Student: The target is 2-isopropylmalate synthase from Betaproteobacteria, perhaps just one domain of it. Which of its surfaces does the binder cover?

Tutor: Mostly the exposed edge of a strand, with a greasy patch beside it made by two helices and, at the rim, polar and charged loops. The binder, an 81-residue miniprotein, lays its own fifth strand along that edge, and its first helix and nearby loops cover the rest. Everything here is computed: the structures are models, and each verdict on binding comes from how a structure prediction model scores that variant's interface, not from a measurement.

Student: Here are the two sequences, numbered along each chain.
Target: MNAEGAEHQDNQFQFISLAQQSETGERPHASVVFSNAGREIKASSDGNGPVDASFKAIESEVKSGAEMVLYSVNAISGSTESQGEVTVRLQRSGRVVNGVGADPDIVVASAKAYLSALNKLHSNQEVVAAQG
Starting binder, the first template: GSRRRRLRYRRLGNYRVYAYFDDDGKVKATVIRRNPRTGKEETDEAELTGDTLTFDNPVSYIDTEFINFLLEFMKEFEKER

In silico complex, binder last:
């Protein structure tokens, strides 16, 4: 059943799991499982690296049309938990949003950040217009 | 006159990384990746601020091994200021 107009929520896309595979002579590959308004989506893609493959996998199912214009990684030191924090900035039709994800595995943190940014594009709650 | 910039070089696989301080004293790196199948080289600039790496171009080839390598290298380089 296709539901038109997904619900307006900050957490429409939620990360579930990620598997990656990179062998000598093979293209990097990622499989990302995430929910879309409660429906489980299994996405996969090849890429130029596991982060790239993860982004392509997600985008192949969501088809947001957004362009990533910034990728930042923060190594959190001094925390009682070892985590990398990733910020992904997406731009679409003059709208700019930031998504943030955290995980000990930077590939997972990146996927979480990408989905976080997609949630902001979908929600319309806080959108920063692109500045010229 | 122009200043001589201290330049530090390291390699990881198909990546060549040149760390330096820019004119404003920021910790920067030029990252060059050679595609072994086509010979095409792709170049990016990264900046280290505290514990954060920021890339000024979309980078399609990022992976965990490279990010960890770059963070460690640029943090080490920063301590030599």
């Amino acid at each position: 059943m296709n539901a038109e107009g997904a619900e307006h929520q900050d957490n429409q896309f939620q990360f579930i799991s990620l598997a990656q595979q990179s062998e000598t002579g093979e293209r990097p590959h990622a499989s990302v499982v995430f929910s879309n308004a409660g429906r489980e989506i299994k996405a996969s893609s090849d890429g130029n690296g596991p982060v790239d493959a993860s982004f392509k996998a997600i985008e192949s199912e969501v088809k947001s049309g957004a362009e990533m214009v910034l990728y930042s990684v923060n190594a959190i030191s001094g925390s009682t938990e070892s985590q990398g924090e990733v910020t992904v900035r997406l731009q679409r039709s003059g709208r700019v949003v930031n998504g943030v994800g955290a995980d000990p595995d930077i590939v997972v943190a990146s996927a979480k950040a990408y989905l976080s940014a997609l949630n902001k594009l979908h929600s319309n709650q806080e959108v920063v217009a692109a500045q010229g | 006159g122009s200043r001589r910039r201290r330049l530090r070089y390291r390699r990881l696989g198909n990546y060549r990384v040149y760390a330096y301080f820019d004119d404003d004293g920021k910790v920067k790196a030029t990252v060059i990746r050679r595609n072994p199948r086509t010979g095409k080289e792709e170049t990016d600039e990264a900046e280290l601020t505290g514990d954060t790496l920021t890339f000024d171009n979309p980078v399609s080839y990022i992976d965990t091994e490279f990010i960890n390598f770059l963070l460690e290298f640029m943090k080490e380089f920063e301590k030599e200021r």

Tutor: On the target, the strand edge is M68 to A75, the greasy patch includes V51, F55 and I106, and the loops include G25 to R27 and N48.

Student: The first step makes three replacements together: R37F, L53I and P58F. Loop residue R37 lies near the target's G25, strand residue L53 pairs backbone to backbone with V73, and loop residue P58 packs on M68. Will the target be bound less tightly after these?

Tutor: No, much more tightly, by prediction, so all three enter the template. F37 now packs on the target's E26, R27 and P28, and F58 reaches V51, D52, F55, M68 and Y71. I53 keeps its pairing and adds a backbone hydrogen bond to S72. The two large aromatic rings probably help by covering more surface, but the three changes can't be credited separately.

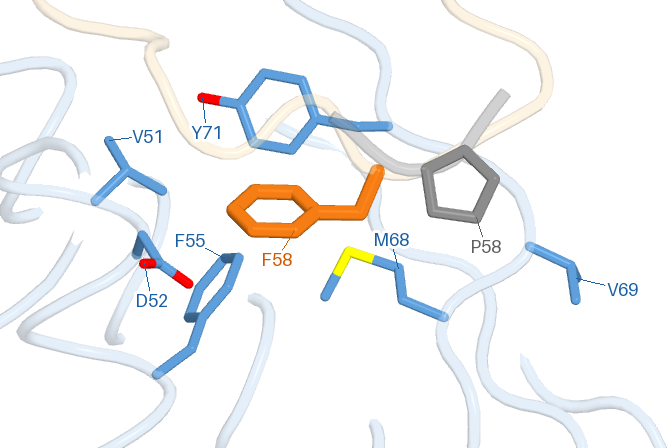
Close-up of P58F, old side chain gray and new one orange, with target residues V51, D52, F55, M68, V69 and Y71 in blue. Dashes in these pictures mark polar contacts in a single prediction; the text goes by what most predictions agree on, which may be fewer bonds.

Student: Next is D56I. D56 sits in a loop just after the binder's strand, near the target's V69 and L70. Hypothetically, would this make the binder worse at binding the target or better?

Tutor: Far worse, the model predicts, so D56 stays. I56 is still only near V69, while I53 loses its hydrogen bond to S72 and F58 its contact with D52. The new side chain is greasy but finds no real greasy partner, which may be part of the problem.

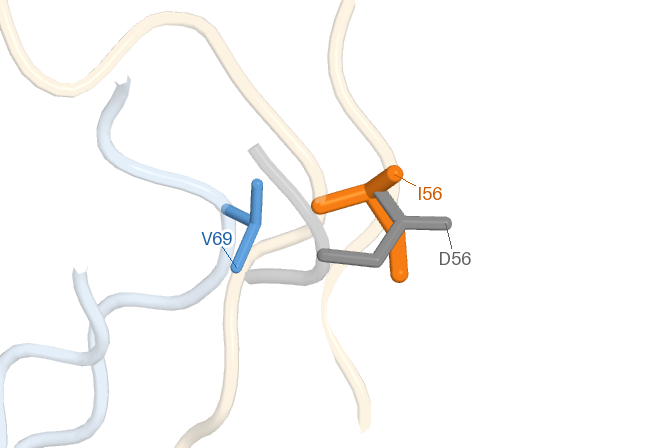
Close-up of D56I beside target residue V69.

Student: Now N35D, on the binder's third strand. N35 lies close to the target's N48 without a firm contact. Does N35D leave binding intact?

Tutor: Yes, and it is predicted to improve it plainly, so D35 joins the template. D35 forms a salt bridge with the target's R27. Opposite charges attract, which is the likely reason, and here the replacement stands alone.

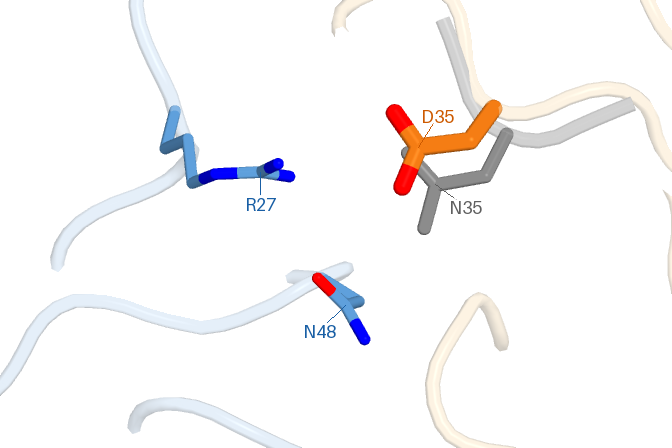
Close-up of N35D with target residues R27 and N48.

Student: Then D51N, S60T and T64Q together. D51 is in the loop before the fifth strand, near the target's V73 to A75. S60, in a later loop, hydrogen-bonds to N48, packs on N48 and D52, and pairs with G49 through its backbone. T64, on the first helix, is near D105 to V107. True or false: these would cost the binder some of its binding to the target?

Tutor: True; some binding is lost in the prediction, and the template is unchanged. N51 pairs with A75 through its backbone, and Q64 hydrogen-bonds to the backbone of I106. Against that, T60 lacks the hydrogen bond to N48, and the binder's I67 no longer packs on I106. Those losses may outweigh the gains, though the step can't say which replacement is to blame.

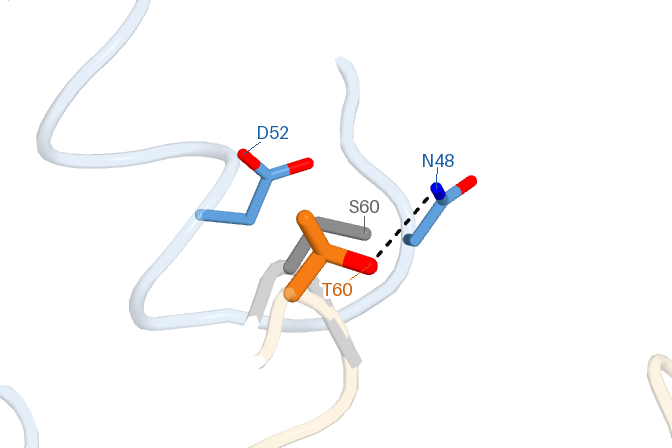
Close-up of S60T with target residues N48 and D52.

Student: What happens to binding in the F37Y, I53M, T54V variant? In the template, F37 packs on G25, E26 and R27, I53 bonds through its backbone to S72 and V73, and T54, its neighbour on the strand, packs on L70 and S72 and hydrogen-bonds to S72.

Tutor: It likely goes down, and by a lot, so none is kept. Y37 holds its packing and adds a hydrogen bond to the backbone of E26. But M53 loses the bond to S72, and V54 loses both its bond to S72 and its contact with L70. Valine has no hydroxyl to offer S72, a plausible part of the cost, but the three changes aren't separated.

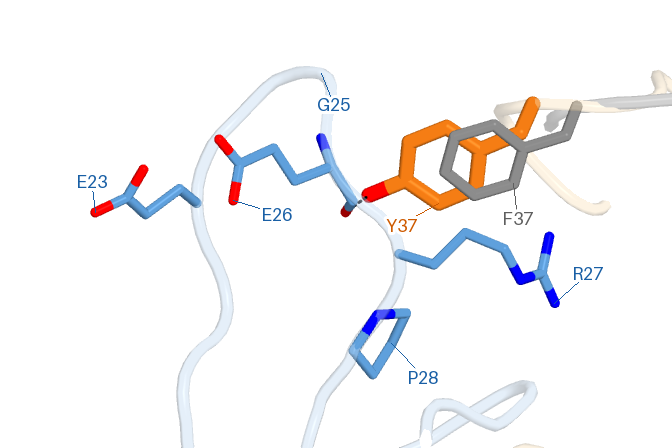
Close-up of F37Y with target residues E23, G25, E26, R27 and P28.

Student: I67E is on the first helix, where I67 packs on the target's V73 and I106. Will the target be bound less tightly after it?

Tutor: Yes, far less tightly, according to the model, and I67 stays. The prediction no longer settles on a placement for the binder, so E67 has no contacts to read. A negative charge in place of a greasy side chain, against valine and isoleucine, is the likely cause.

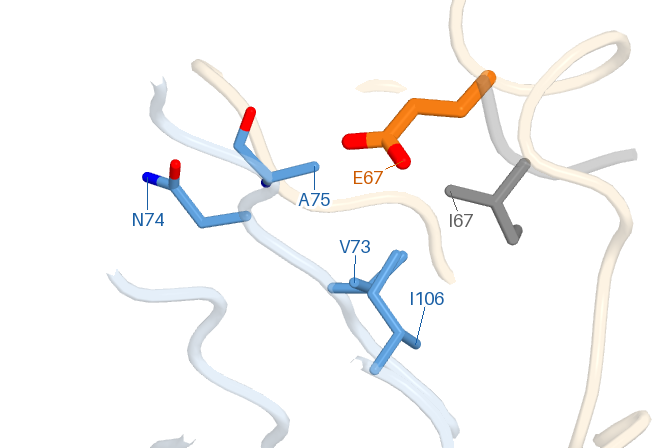
Close-up of I67E, laid onto the earlier design's pose, with target residues V73, N74, A75 and I106.

Student: One position along the helix, N68L. N68 has no lasting contact with the target. Hypothetically, would this make binding worse or better?

Tutor: Neither; predicted binding is about the same, and the template keeps N68. L68 finds no lasting contact either, which fits a position that plays little part in the interface.

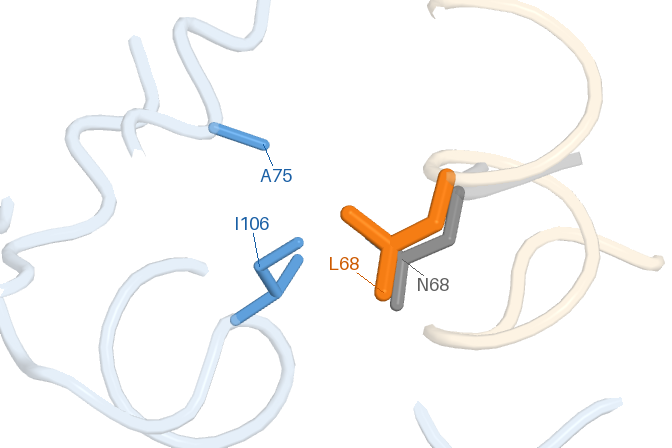
Close-up of N68L with target residues A75 and I106.

Student: R33K is on the third strand, where the side chain of R33 hydrogen-bonds to the backbone of N48. Does R33K leave binding intact?

Tutor: No, it is predicted to impair binding severely, and R33 stays. K33 comes near N48 but makes no hydrogen bond. Since the positive charge is kept, charge alone evidently isn't enough; the lost bond is the likelier explanation.

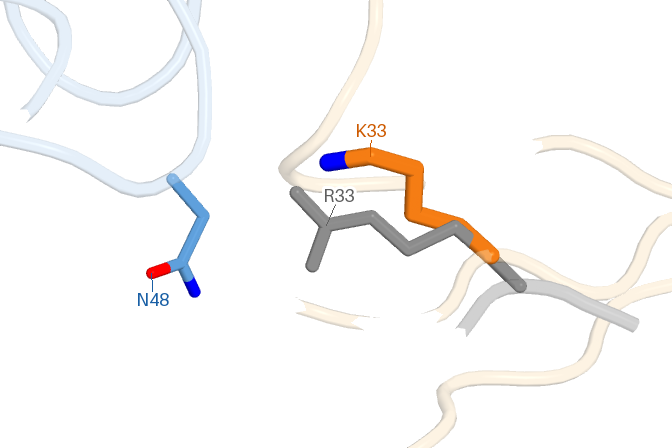
Close-up of R33K with target residue N48.

Student: True or false: I62V would cost the binder some of its binding to the target? I62, in the loop before the first helix, packs on V51 and Y71.

Tutor: True; a large loss is predicted, and I62 remains. Yet V62 packs on the same two residues, so the contacts don't explain the size of the drop. Valine is smaller, and may fill the space less well.

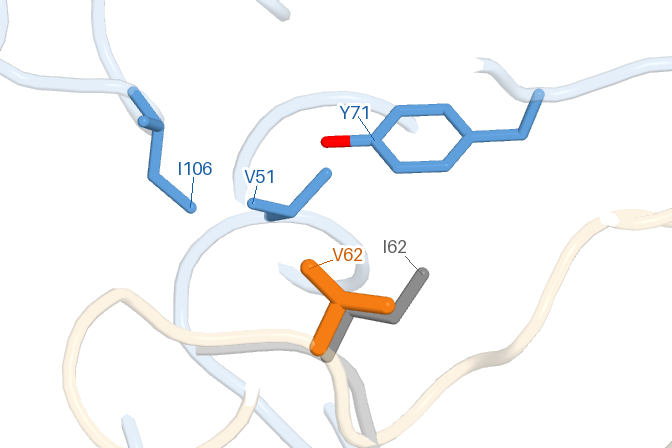
Close-up of I62V with target residues V51, Y71 and I106.

Student: What happens to binding in the I53K variant, given I53's backbone bonds to S72 and V73?

Tutor: It likely goes down sharply, so I53 stays. The model finds no dependable placement for this variant. Those bonds belong to the backbone, which lysine also has, so the trouble probably lies in its long, charged side chain.

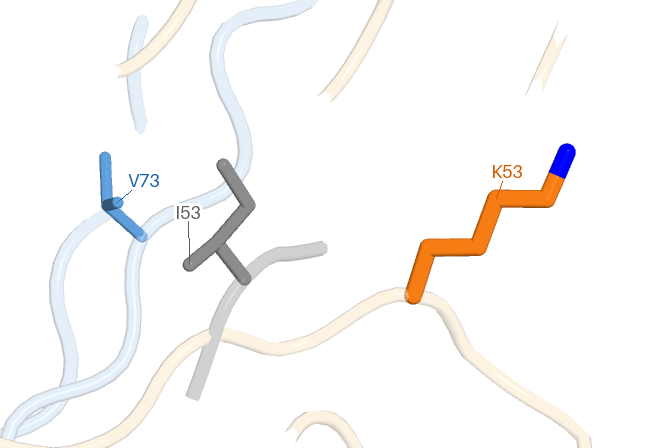
Close-up of I53K, laid onto the earlier design's pose, with target residue V73.

Student: Now D35E, D56N and S60R together. D35 holds the salt bridge with R27, D56 lies near V69 and L70, and S60 bonds to N48 and G49 and packs on N48 and D52. Will the target be bound less tightly?

Tutor: Yes, much less tightly, by prediction, and the template stands. Again the binder's placement is lost. Arginine is far bulkier than serine in a spot that touches the target closely, which may matter, but the step doesn't isolate it.

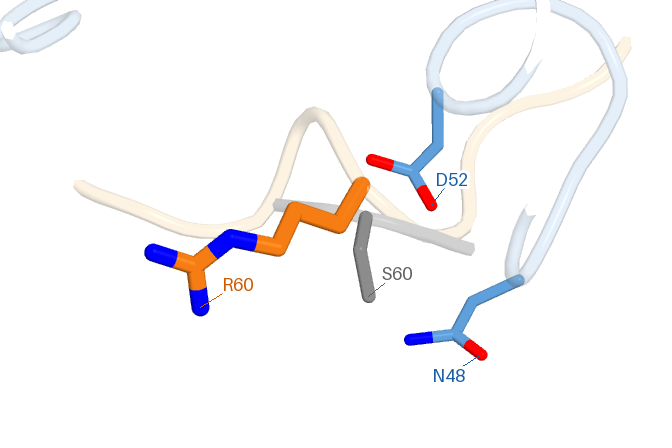
Close-up of S60R with target residues N48 and D52.

Student: D63V is next, in the loop leading into the helix, where D63 packs on P50. Hypothetically, better or worse?

Tutor: Far worse, the model expects, so D63 stays. V63 still packs on P50. I53 loses its bond to S72, but that is some way off, and the contacts don't really show why the loss is so large.

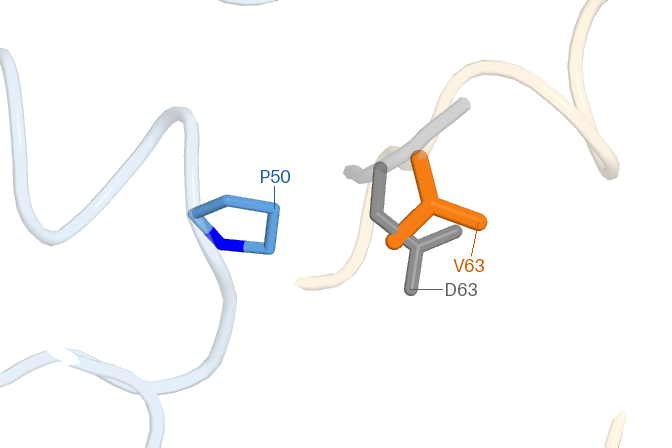
Close-up of D63V with target residue P50.

Student: Does the trio R33Y, D56S and I62T leave binding intact? R33 bonds to the backbone of N48, D56 is near V69 and L70, and I62 packs on V51 and Y71.

Tutor: No, it is predicted to impair binding badly, and nothing is adopted. Y33 loses the hydrogen bond, S56 is merely near V69, and T62 no longer packs firmly on V51 and Y71. Threonine is more polar than isoleucine, a likely handicap against that greasy pair, though the blame is shared among three changes.

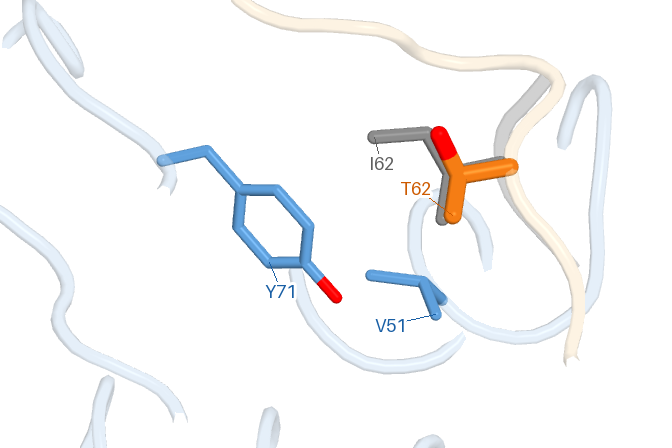
Close-up of I62T with target residues V51 and Y71.

Student: True or false: Y61M would cost the binder some of its binding? Y61 is in the loop between S60 and I62, near N48 and G49.

Tutor: True; the predicted loss is large, and Y61 stays. M61 has no lasting contact, and neighbouring S60 loses its hydrogen bond to N48. Perhaps the tyrosine helps hold this loop in place, but that is only an inference.

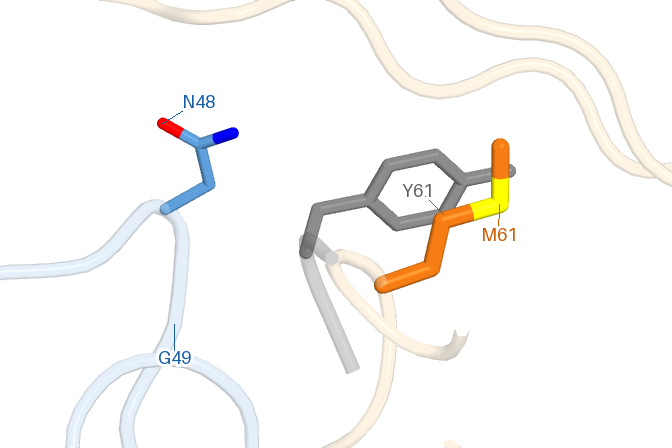
Close-up of Y61M with target residues N48 and G49.

Student: What happens to binding with R33F, D51N and I62V together? R33 bonds to the backbone of N48, D51 lies near V73 to A75, and I62 packs on V51 and Y71.

Tutor: It likely goes down, plainly but not drastically, and the template holds. F33 has no lasting contact, N51 pairs with A75 and packs on it, and V62 keeps its packing. Phenylalanine can't replace arginine's hydrogen bond, a probable cost. Oddly, I62V alone is predicted to fare worse than this trio, and the contacts don't settle why.

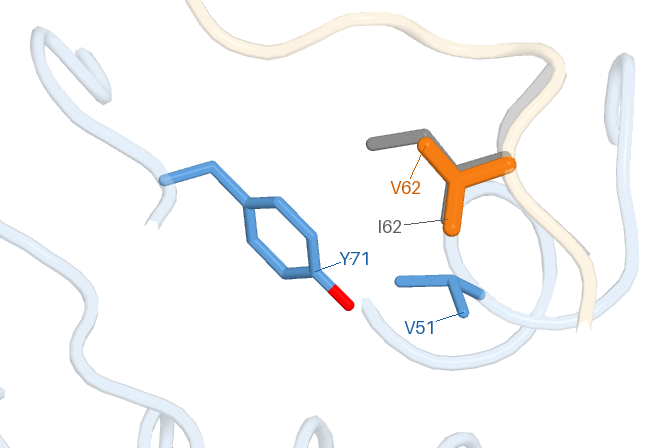
Close-up of I62V, from the variant that also carries R33F and D51N, with target residues V51 and Y71.

Student: Then F37D, T52S and N68R. F37 packs on G25, E26 and R27, T52 on the fifth strand hydrogen-bonds to N74, and N68 has no lasting contact. Will the target be bound less tightly?

Tutor: Yes, far less tightly, in the model's estimate, so all three are dropped. D37 is merely near R27, S52 packs on N74 without the bond, and R68 still touches nothing lasting. Losing the broad aromatic ring at 37 probably hurts, but it isn't tested alone.

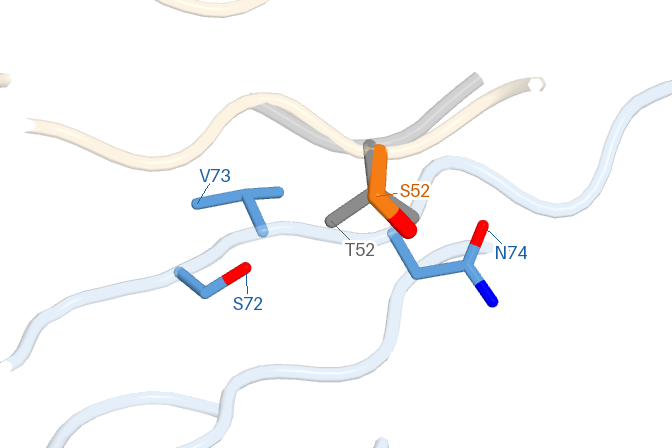
Close-up of T52S with target residues S72, V73 and N74.

Student: And F37K, I62V and L71R? F37 and I62 pack as before, and L71, on the helix, lies near A75. Hypothetically, better or worse?

Tutor: Far worse, by prediction, and the template is unchanged. The whole binder shifts. R71 gains a hydrogen bond to the backbone of I76 and V62 adds I106, but K37 is only near R27, and the bonds from R33 to N48 and from I53 and T54 to S72 all go. Lysine's positive charge suits a spot beside R27 poorly, one possible reason among several.

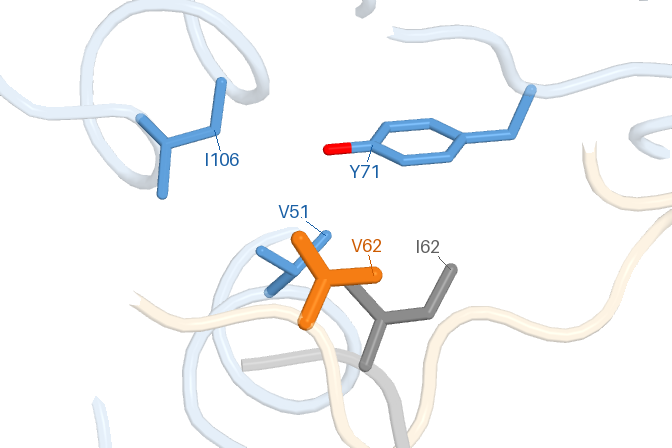
Close-up of I62V, from the variant that also carries F37K and L71R, with target residues V51, Y71 and I106.

Student: So which design comes out best?

Tutor: The template after N35D, which carries R37F, L53I, P58F and N35D. It is predicted to bind far better than the start, with a confidently modelled interface, though whether it really binds is unknown.
Best design: GSRRRRLRYRRLGNYRVYAYFDDDGKVKATVIRRDPFTGKEETDEAELTGDTITFDNFVSYIDTEFINFLLEFMKEFEKER

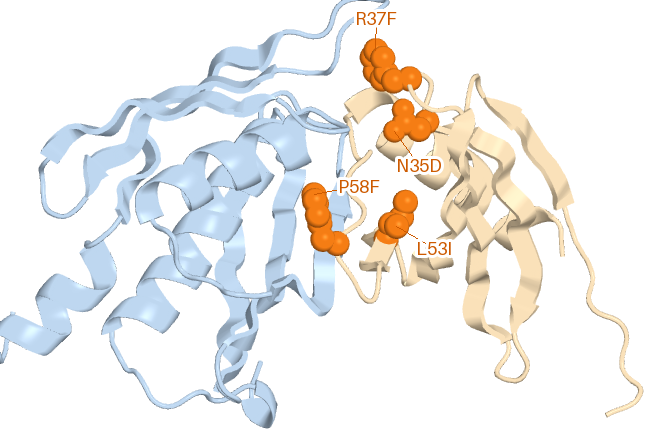
The whole final complex, target pale blue and binder pale orange, with the side chains that differ from the start as orange spheres.

Student: What does this target want from a binder, then?

Tutor: The predictions favor a strand paired along the target's Y71 to V73, with isoleucine at 53 and not lysine; keeping threonine at 52 and 54 looks sensible, though their replacements are tested only in company. Against the greasy patch, they favor isoleucine at 62 and 67: a charge at 67 is costly, and even valine at 62 is. Aromatic rings at 37 and 58 look valuable, with the caveat that they arrive together.

At the polar rim, arginine at 33 suits the backbone of N48, and aspartate at 35 suits R27. Small S60 and its neighbour Y61 are best left alone, as are D56 and D63, even where the contacts don't say why. Position 68 is tolerant, at least of leucine.

One caution: F55 of the binder gains packing on the target's Y71 in many of the weakened variants, so a single new contact is no sign of better binding.